Target, a LysR family transcriptional regulator from Klebsiella: MSESRPESYWPHLYWLTVLEEQKSYTRAAEKLGISKSAISQKISELERVTGKTLVHRTTRSVSLSDDGLRLGAELNEPFGQLRDIFTGACDEGGPLRERCA

Starting minibinder: SSLIDLAEFMLRALKARGEGTEELMRRVLEAMKSILRIAARFAGRYSSEEVRKRLRMLERRYEEVANQ

The predicted pose of the binder on its target:
Amino acid sequence: MSESRPESYWPHLYWLTVLEEQKSYTRAAEKLGISKSAISQKISELERVTGKTLVHRTTRSVSLSDDGLRLGAELNEPFGQLRDIFTGACDEGGPLRERCA
Amino acid sequence: SSLIDLAEFMLRALKARGEGTEELMRRVLEAMKSILRIAARFAGRYSSEEVRKRLRMLERRYEEVANQ
């Protein structure tokens, strides 16, 4: 029932902010140093937990939904502040990379 | 690993660096509070009271680190 707190999904939330910022799975995957399928899977898990659609998928394209854009945009500032304070915390080789993956 | 645990880790890392980090620690706290509020509002599964409880826990963790 109350299995997961929203804050337990902070790595998924961070990946959503990168996807919103880049507007492209390919560019987000490159920035995060991971596969496009991994980002897609993390977003799907977040959709299941929140009960909201965050991306629209077609056979050839993916775009953020209105909820995905709003959530990503709102989270961008506080995650950006953390990243700036800890330069590279969730980037490849950063001290928090394992926690973000 | 909850967001509160992540916040404590980041705060302790800053505290260990020594002088001049109190403002940075405060900025970490405010960013974490923002993330928690945004996530809770978006998910819609937590009452306002539960959100306030989690915010108070985060603030207590900040005070514990800052006062060492």
């Amino acid at each position: 029932m109350s299995e997961s707190r929203p804050e337990s999904y902070w790595p998924h939330l961070y990946w959503l902010t990168v996807l919103e910022e880049q507007k492209s799975y390919t560019r987000a995957a490159e920035k995060l140093g991971i596969s496009k399928s991994a980002i897609s899977q993390k977003i799907s898990e977040l959709e299941r937990v929140t009960g909201k659609t965050l991306v629209h998928r077609t056979t050839r394209s993916v775009s953020l939904s209105d909820d995905g854009l709003r959530l990503g945009a709102e989270l961008n500032e506080p995650f950006g502040q953390l990243r700036d304070i800890f330069t590279g915390a969730c980037d490849e080789g950063g001290p928090l990379r394992e926690r973000c993956a | 690993s909850s967001l509160i645990d992540l916040a404590e880790f980041m705060l302790r890392a800053l505290k260990a660096r020594g002088e001049g980090t109190e403002e940075l620690m405060r900025r970490v706290l405010e960013a974490m509070k923002s993330i928690l509020r945004i996530a809770a509002r978006f998910a819609g599964r937590y009452s306002s009271e539960e959100v306030r409880k989690r915010l108070r826990m985060l603030e207590r963790r900040y005070e514990e680190v800052a006062n060492q």

All structures and effects described here are computed predictions, plausible but untested by experiment.

## Candidate 1

F42A/R45K changed helix 2 and the following loop. Binder F42 had packed against target T50, K52, L54, D67 and L71, while R45 grazed target V49. The predicted effect on affinity was beneficial, and this candidate became the parent. A42 kept only target L71, K45 hydrogen-bonded to target S4, and binder I4 and A40 gained contacts. Removing the ring may have let the binder settle differently, though either mutation could be responsible.

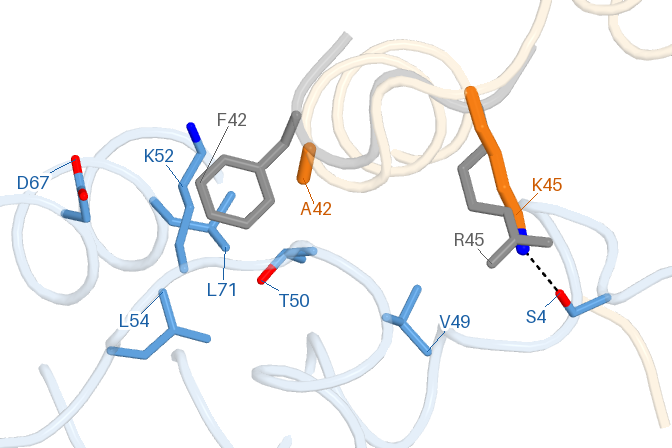
F42A/R45K near target S4, T50 and L71, with old side chains gray, new ones orange and target residues blue. Only one of the repeated predictions is pictured each time, with dashes for its possible hydrogen bonds; the text follows the consensus of the predictions, so the two can differ.

## Candidate 2

R17I/R27S/R41Q replaced three arginines in helices 1 and 2. R17 had touched target L96, R27 target Q81 and I85, and R41 target E74. Per the model, this probably lowered affinity. I17 retained its contact, but the R27 hydrogen bond to Q81 and the R41 salt bridge vanished, plausibly explaining the decline.

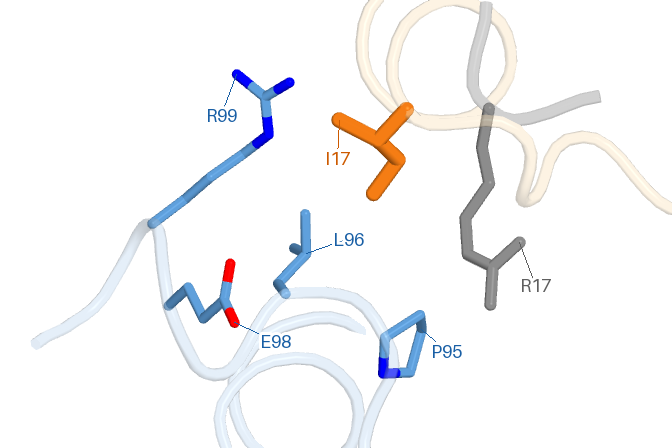
R17I beside target P95, L96 and R99.

## Candidate 3

R17Y/R27F put aromatic rings where arginines had met target L96, Q81 and I85. The computed binding call was a large loss. Y17 reached target P95, L96 and R99, but F27 only skimmed Q81 and I85. Phenylalanine cannot replace arginine's hydrogen bond, which may account for part of the drop.

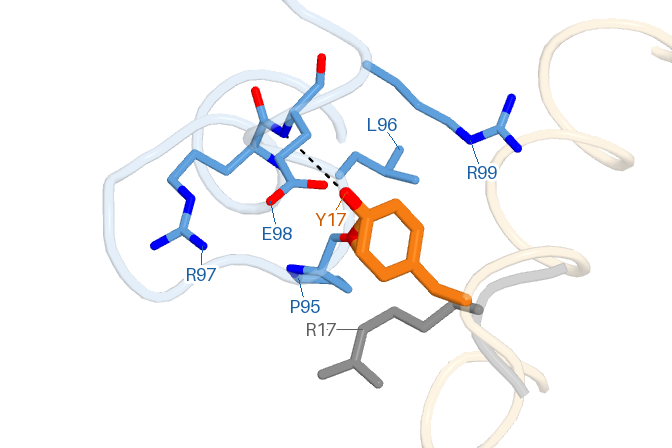
R17Y beside target P95, L96 and R99.

## Candidate 4

S34M/A42Y enlarged two helix 2 residues that had touched target P78 and L71, respectively. Following these mutations, the complex showed impaired predicted binding. M34 added target E77 and Y42 hydrogen-bonded to target R70 and E74, yet binder S2, I4 and A40 lost contacts. A ring at 42 may have hindered seating elsewhere.

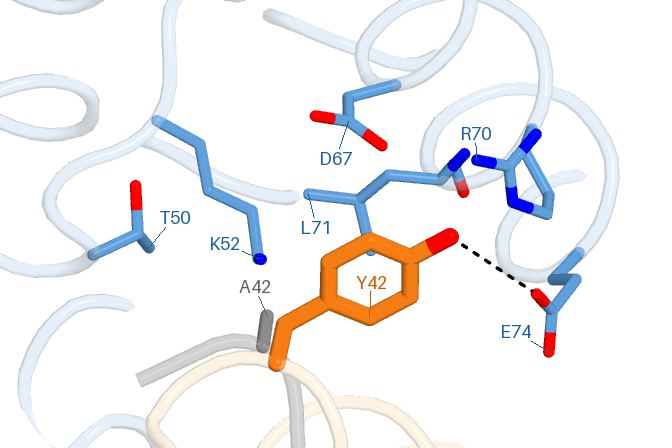
A42Y among target K52, R70, L71 and E74.

## Candidate 5

L36F/A39L/R54Q altered helix 2's L36 and A39, both against target P6, and helix 3's R54, beside target R5. L36 and R54 had also met target E7. This binder was expected to stick less well than the parent. L39 reached target Y9 and L13, but F36 lost E7 and Q54 gave up the salt bridge to it. The added bulk may have fitted poorly around P6.

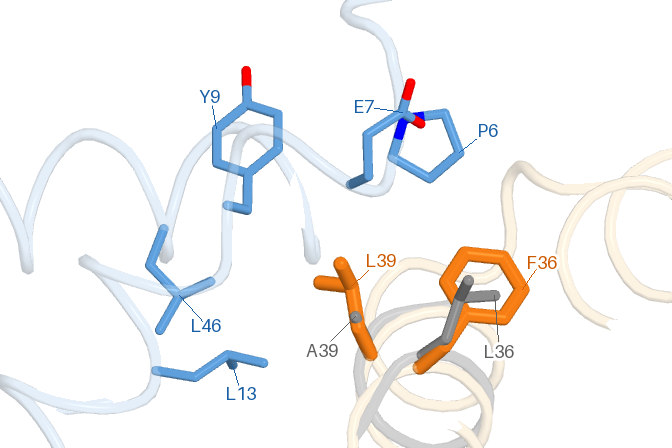
L36F/A39L near target P6, E7, Y9 and L13.

## Candidate 6

I38V/A40V/A43D fell in helix 2, where I38 had packed on target E74 and L75, A40 on P6, and A43 lightly on V49 and T50. The modelled effect on affinity was detrimental. V38 lost E74, while V40 and D43 both touched P6. Shorter reach and a carboxylate against a nonpolar ring were possible costs.

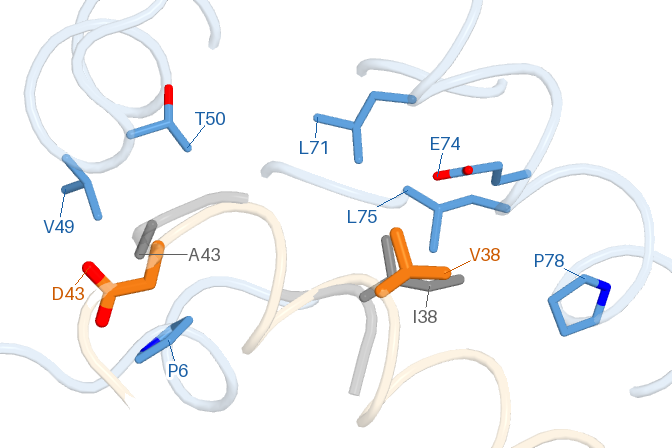
I38V/A43D near target P6, V49, E74 and L75.

## Candidate 7

A13R/A43I/R54P spanned all three helices. A13 had brushed target F86, and A43 target V49 and T50; R54 had paired with target E7 while lying near the like-charged R5. Per the model, the combination probably boosted affinity, and it became the parent. R13 remained peripheral, I43 packed on target Y9 and V49, and P54 rested on E7. Better hydrophobic packing and less charge repulsion may have outweighed the lost salt bridge.

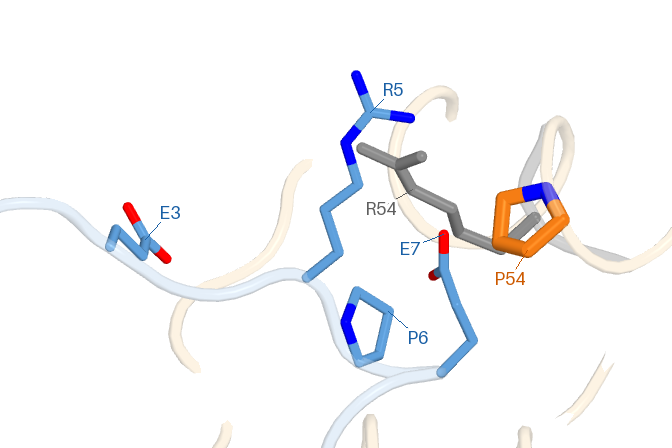
R54P beside target R5, P6 and E7.

## Candidate 8

S34R/L36Y/P54G changed S34, on target P78; L36, on target P6 and E7; and P54, also on E7. The predicted binding call was a loss. R34 formed a salt bridge with target E77 and Y36 kept both partners, but G54 made no lasting contact. Helix 1 also lost contacts with target P95 and R99, so the new ion pair apparently did not compensate.

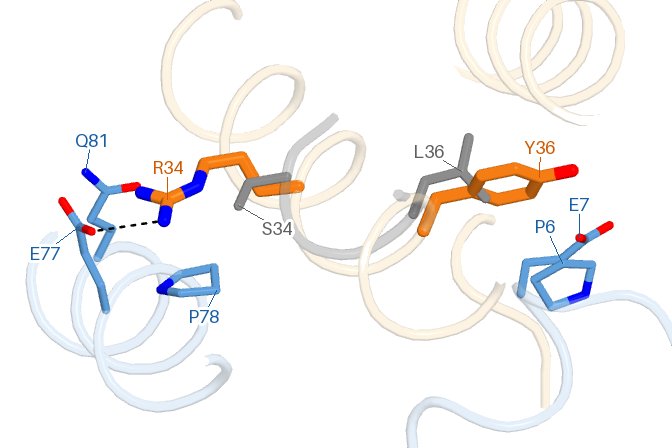
S34R/L36Y near target P6, E7, E77 and P78.

## Candidate 9

V28Q/A31S/S34P altered a stretch of helix 2 that had covered target P78, L82 and I85. Afterward, the complex showed severely impaired predicted binding. No reliable placement emerged, so new contacts were unknown. A mid-helix proline could have disrupted the backbone, and glutamine would poorly match this nonpolar surface.

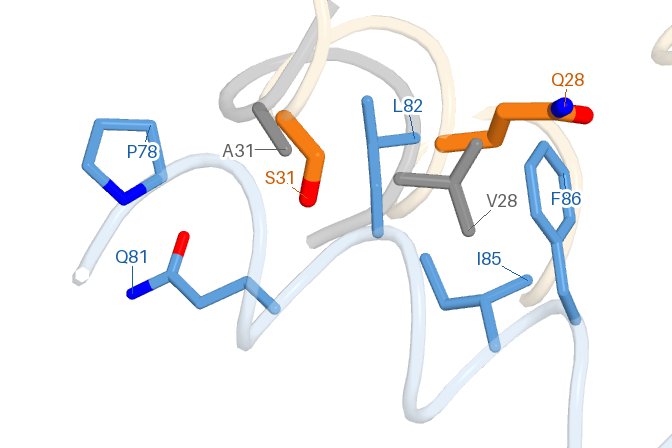
V28Q/A31S by target P78, L82 and I85.

## Candidate 10

I35K/K45M replaced helix 2's I35, packed on target P78 and F79, and the loop's K45, by then only grazing target V49. This binder was predicted to stick far less well than the parent. Its position on the target was uncertain. Burying lysine's charge among hydrophobic residues was the likelier problem.

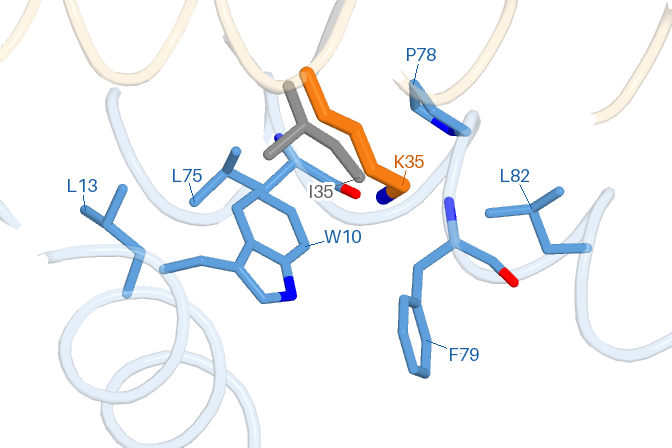
I35K near target L75, P78 and F79.

## Candidate 11

L14N/V28R/A39K made three nonpolar positions polar. Helix 1's L14 had contacted target I85 and F86, V28 target L82 and I85, and A39, faintly, target P6 and L13. The computed effect on affinity was strongly detrimental. N14 disengaged, R28 paired with target D84, and K39 hydrogen-bonded to the target backbone. The binder shifted and its N-terminal end left target W10, suggesting that polar bonds were a poor trade for hydrophobic packing.

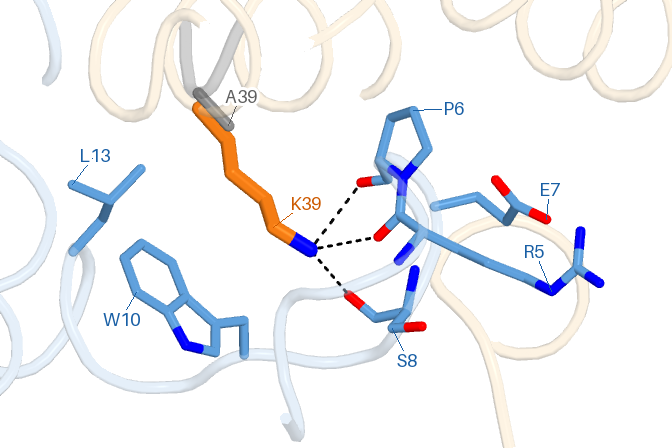
A39K among target R5, P6, S8 and W10.

## Candidate 12

S1E/L3I/R17E changed the N-terminus and helix 1. S1 had hydrogen-bonded to target W10, L3 had met target E7 and W10, and R17 now only brushed target I85. Per the model, affinity probably stayed about the same, and the parent was kept. E1 and I3 preserved the contacts, probably because their hydrogen bonds used backbone atoms. E17 had no stable partner.

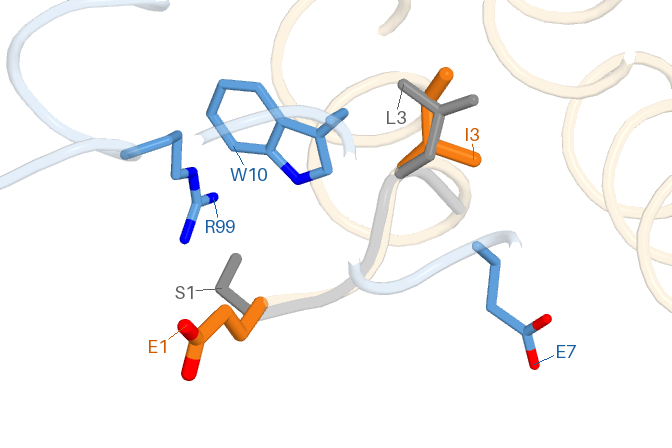
S1E/L3I beside target E7 and W10.

## Candidate 13

I43A/P54Y replaced I43, against target Y9 and V49, and P54, against target E7. The modelled binding call was a loss. A43 hardly reached the target, while Y54 hydrogen-bonded to target R5 and packed on R5 and P6. These contacts seemingly could not offset the lost isoleucine packing.

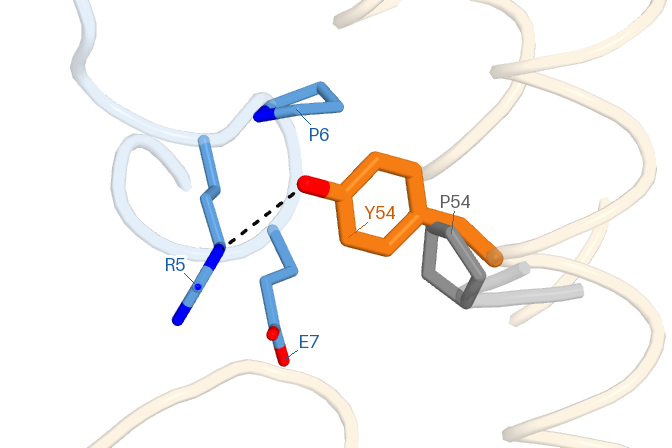
P54Y beside target R5, P6 and E7.

## Candidate 14

L14M/V28G/I38F changed L14 and V28, on the target's L82, I85 and F86 patch, and I38, on target E74 and L75. Following these mutations, predicted binding was greatly impaired. M14 kept its partners and F38 added target L13 and L71, but G28 made only glancing contact. Glycine may have left a cavity and weakened helix 2, or F38 may have crowded the fit.

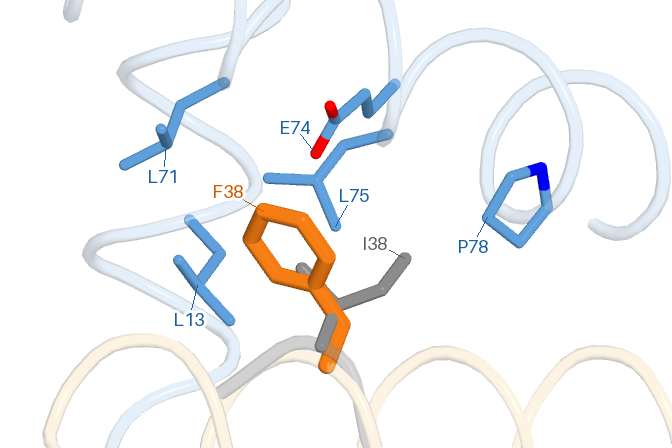
I38F among target L13, L71, E74 and L75.

## Candidate 15

L3F/L14F/V28I enlarged L3, on target E7 and W10, and L14 and V28, which flanked target I85. This binder was expected to stick worse than the parent. F14 added target A89 and I28 kept its contacts, but the backbone hydrogen bonds from binder positions 1 and 3 disappeared. Extra bulk may have displaced the N-terminus.

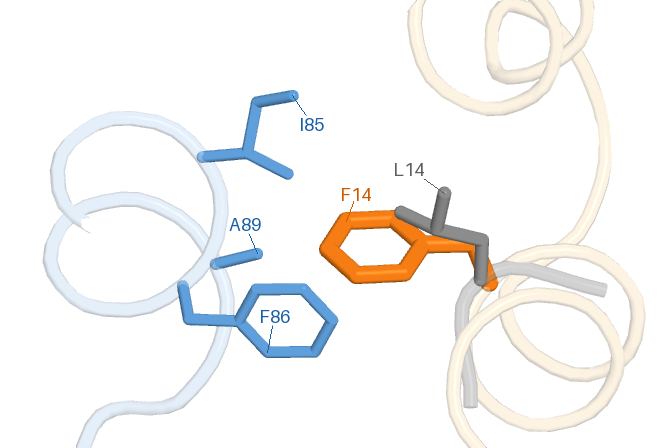
L14F beside target I85, F86 and A89.

## Candidate 16

F9V/V28A/Y46A trimmed helix 1's F9, on target P95 and R99; V28, on target L82 and I85; and the loop's Y46, against target S4, R5 and P6. Essentially no effect on affinity was predicted, and the parent stayed. All three positions lost most or all contact. New contacts from binder L6, R17 and A39 may have compensated, but the tolerance was not clearly explained.

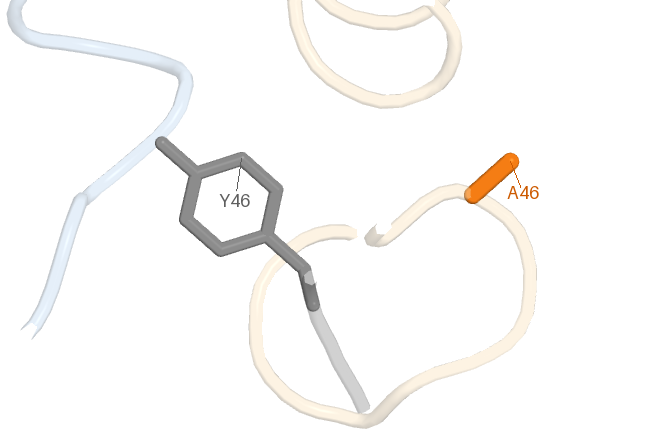
Y46A, with the old binder overlaid on the new pose and no target residue close enough to draw.

## Candidate 17

L6I/A31S changed helix 1's L6, on target W10 and R99, and helix 2's A31, on target P78 and L82. Per the model, this probably left affinity about unchanged, and it was not carried forward. Both kept their partners, and I6 added target L96. Similar size likely preserved the fit, suggesting that A31S alone had not caused candidate 9's loss.

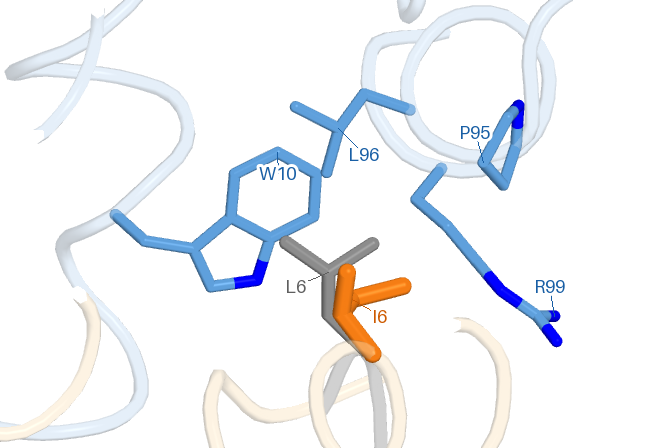
L6I beside target W10, L96 and R99.

## Candidate 18

S34V/L36H/P54R replaced S34, on target P78; L36, on target P6 and E7; and P54, on E7. The computed binding call was a loss. V34 kept P78 and R54 restored the E7 salt bridge, but H36 and binder S2 lost E7, as did the backbone hydrogen bond from binder L3. Weaker packing around E7 may have outweighed the ion pair.

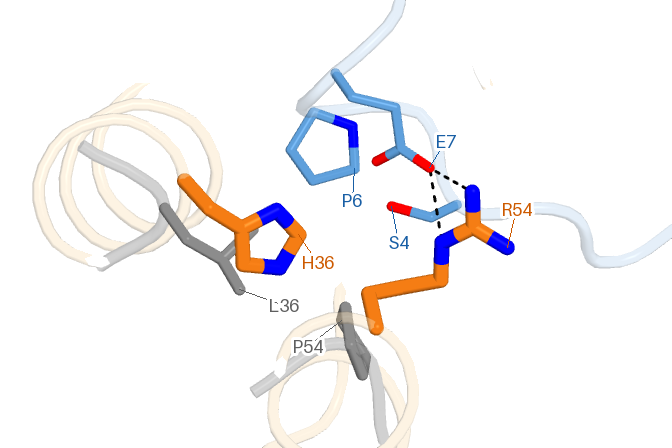
L36H/P54R near target S4, P6 and E7.

## Candidate 19

L6G/A31W/I43D changed L6, on target W10 and R99; A31, on target P78 and L82; and I43, on target Y9 and V49. The resulting complex showed sharply impaired predicted binding. G6 scarcely touched W10, D43 traded its partners for target P6, and W31 spread onto target E77 and Q81 as binder S34 lost P78. Lost hydrophobic packing and crowding probably combined.

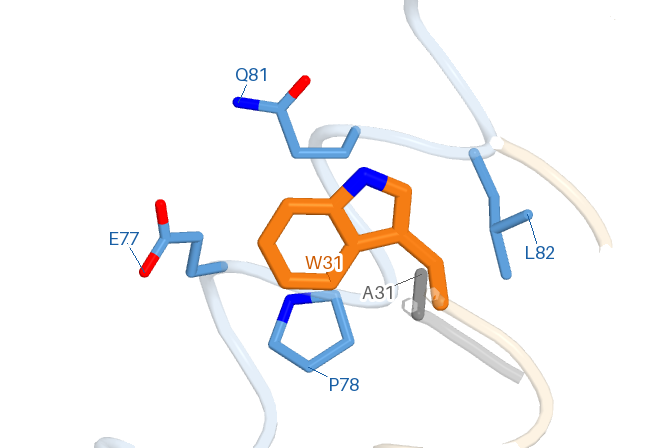
A31W against target E77, P78, Q81 and L82.

## What the predictions favor

The best design was candidate 7, carrying A13R/F42A/A43I/R45K/R54P. It had a confidently modelled interface and was predicted to bind far better than the starting binder.

Final sequence: SSLIDLAEFMLRRLKARGEGTEELMRRVLEAMKSILRIAARAIGKYSSEEVRKPLRMLERRYEEVANQ

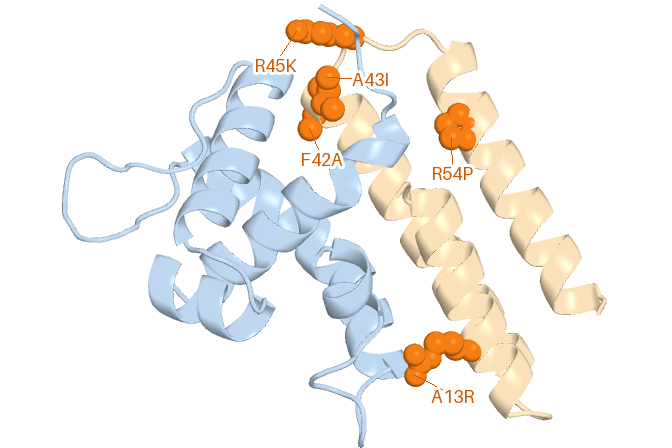
The final complex, with the target pale blue, the binder pale orange and side chains differing from the start as orange spheres.

Because mutations came in groups, each positional preference was an inference. The predictions favored a hydrophobic face of moderate size: binder M10, L14, V28 and I35 over target P78, F79, L82, I85 and F86, with I38 on L75. Binder L3 and L6, or isoleucine at either, covered target W10, supported by N-terminal backbone hydrogen bonds. Small residues suited binder positions 31 and 42. Leucine suited 36, isoleucine at 43 met target Y9 and V49, and proline at 54 avoided a positive charge beside target R5. At the rim, binder R27 and R41 supplied polar partners for target Q81 and E74.

The predictions argued against charge at binder positions 28, 35, 39 and 43, glycine at 6 or 28, proline within helix 2, and rings at 31, 36 or 42. They favored preserving the fit of the whole hydrophobic face over adding local contacts.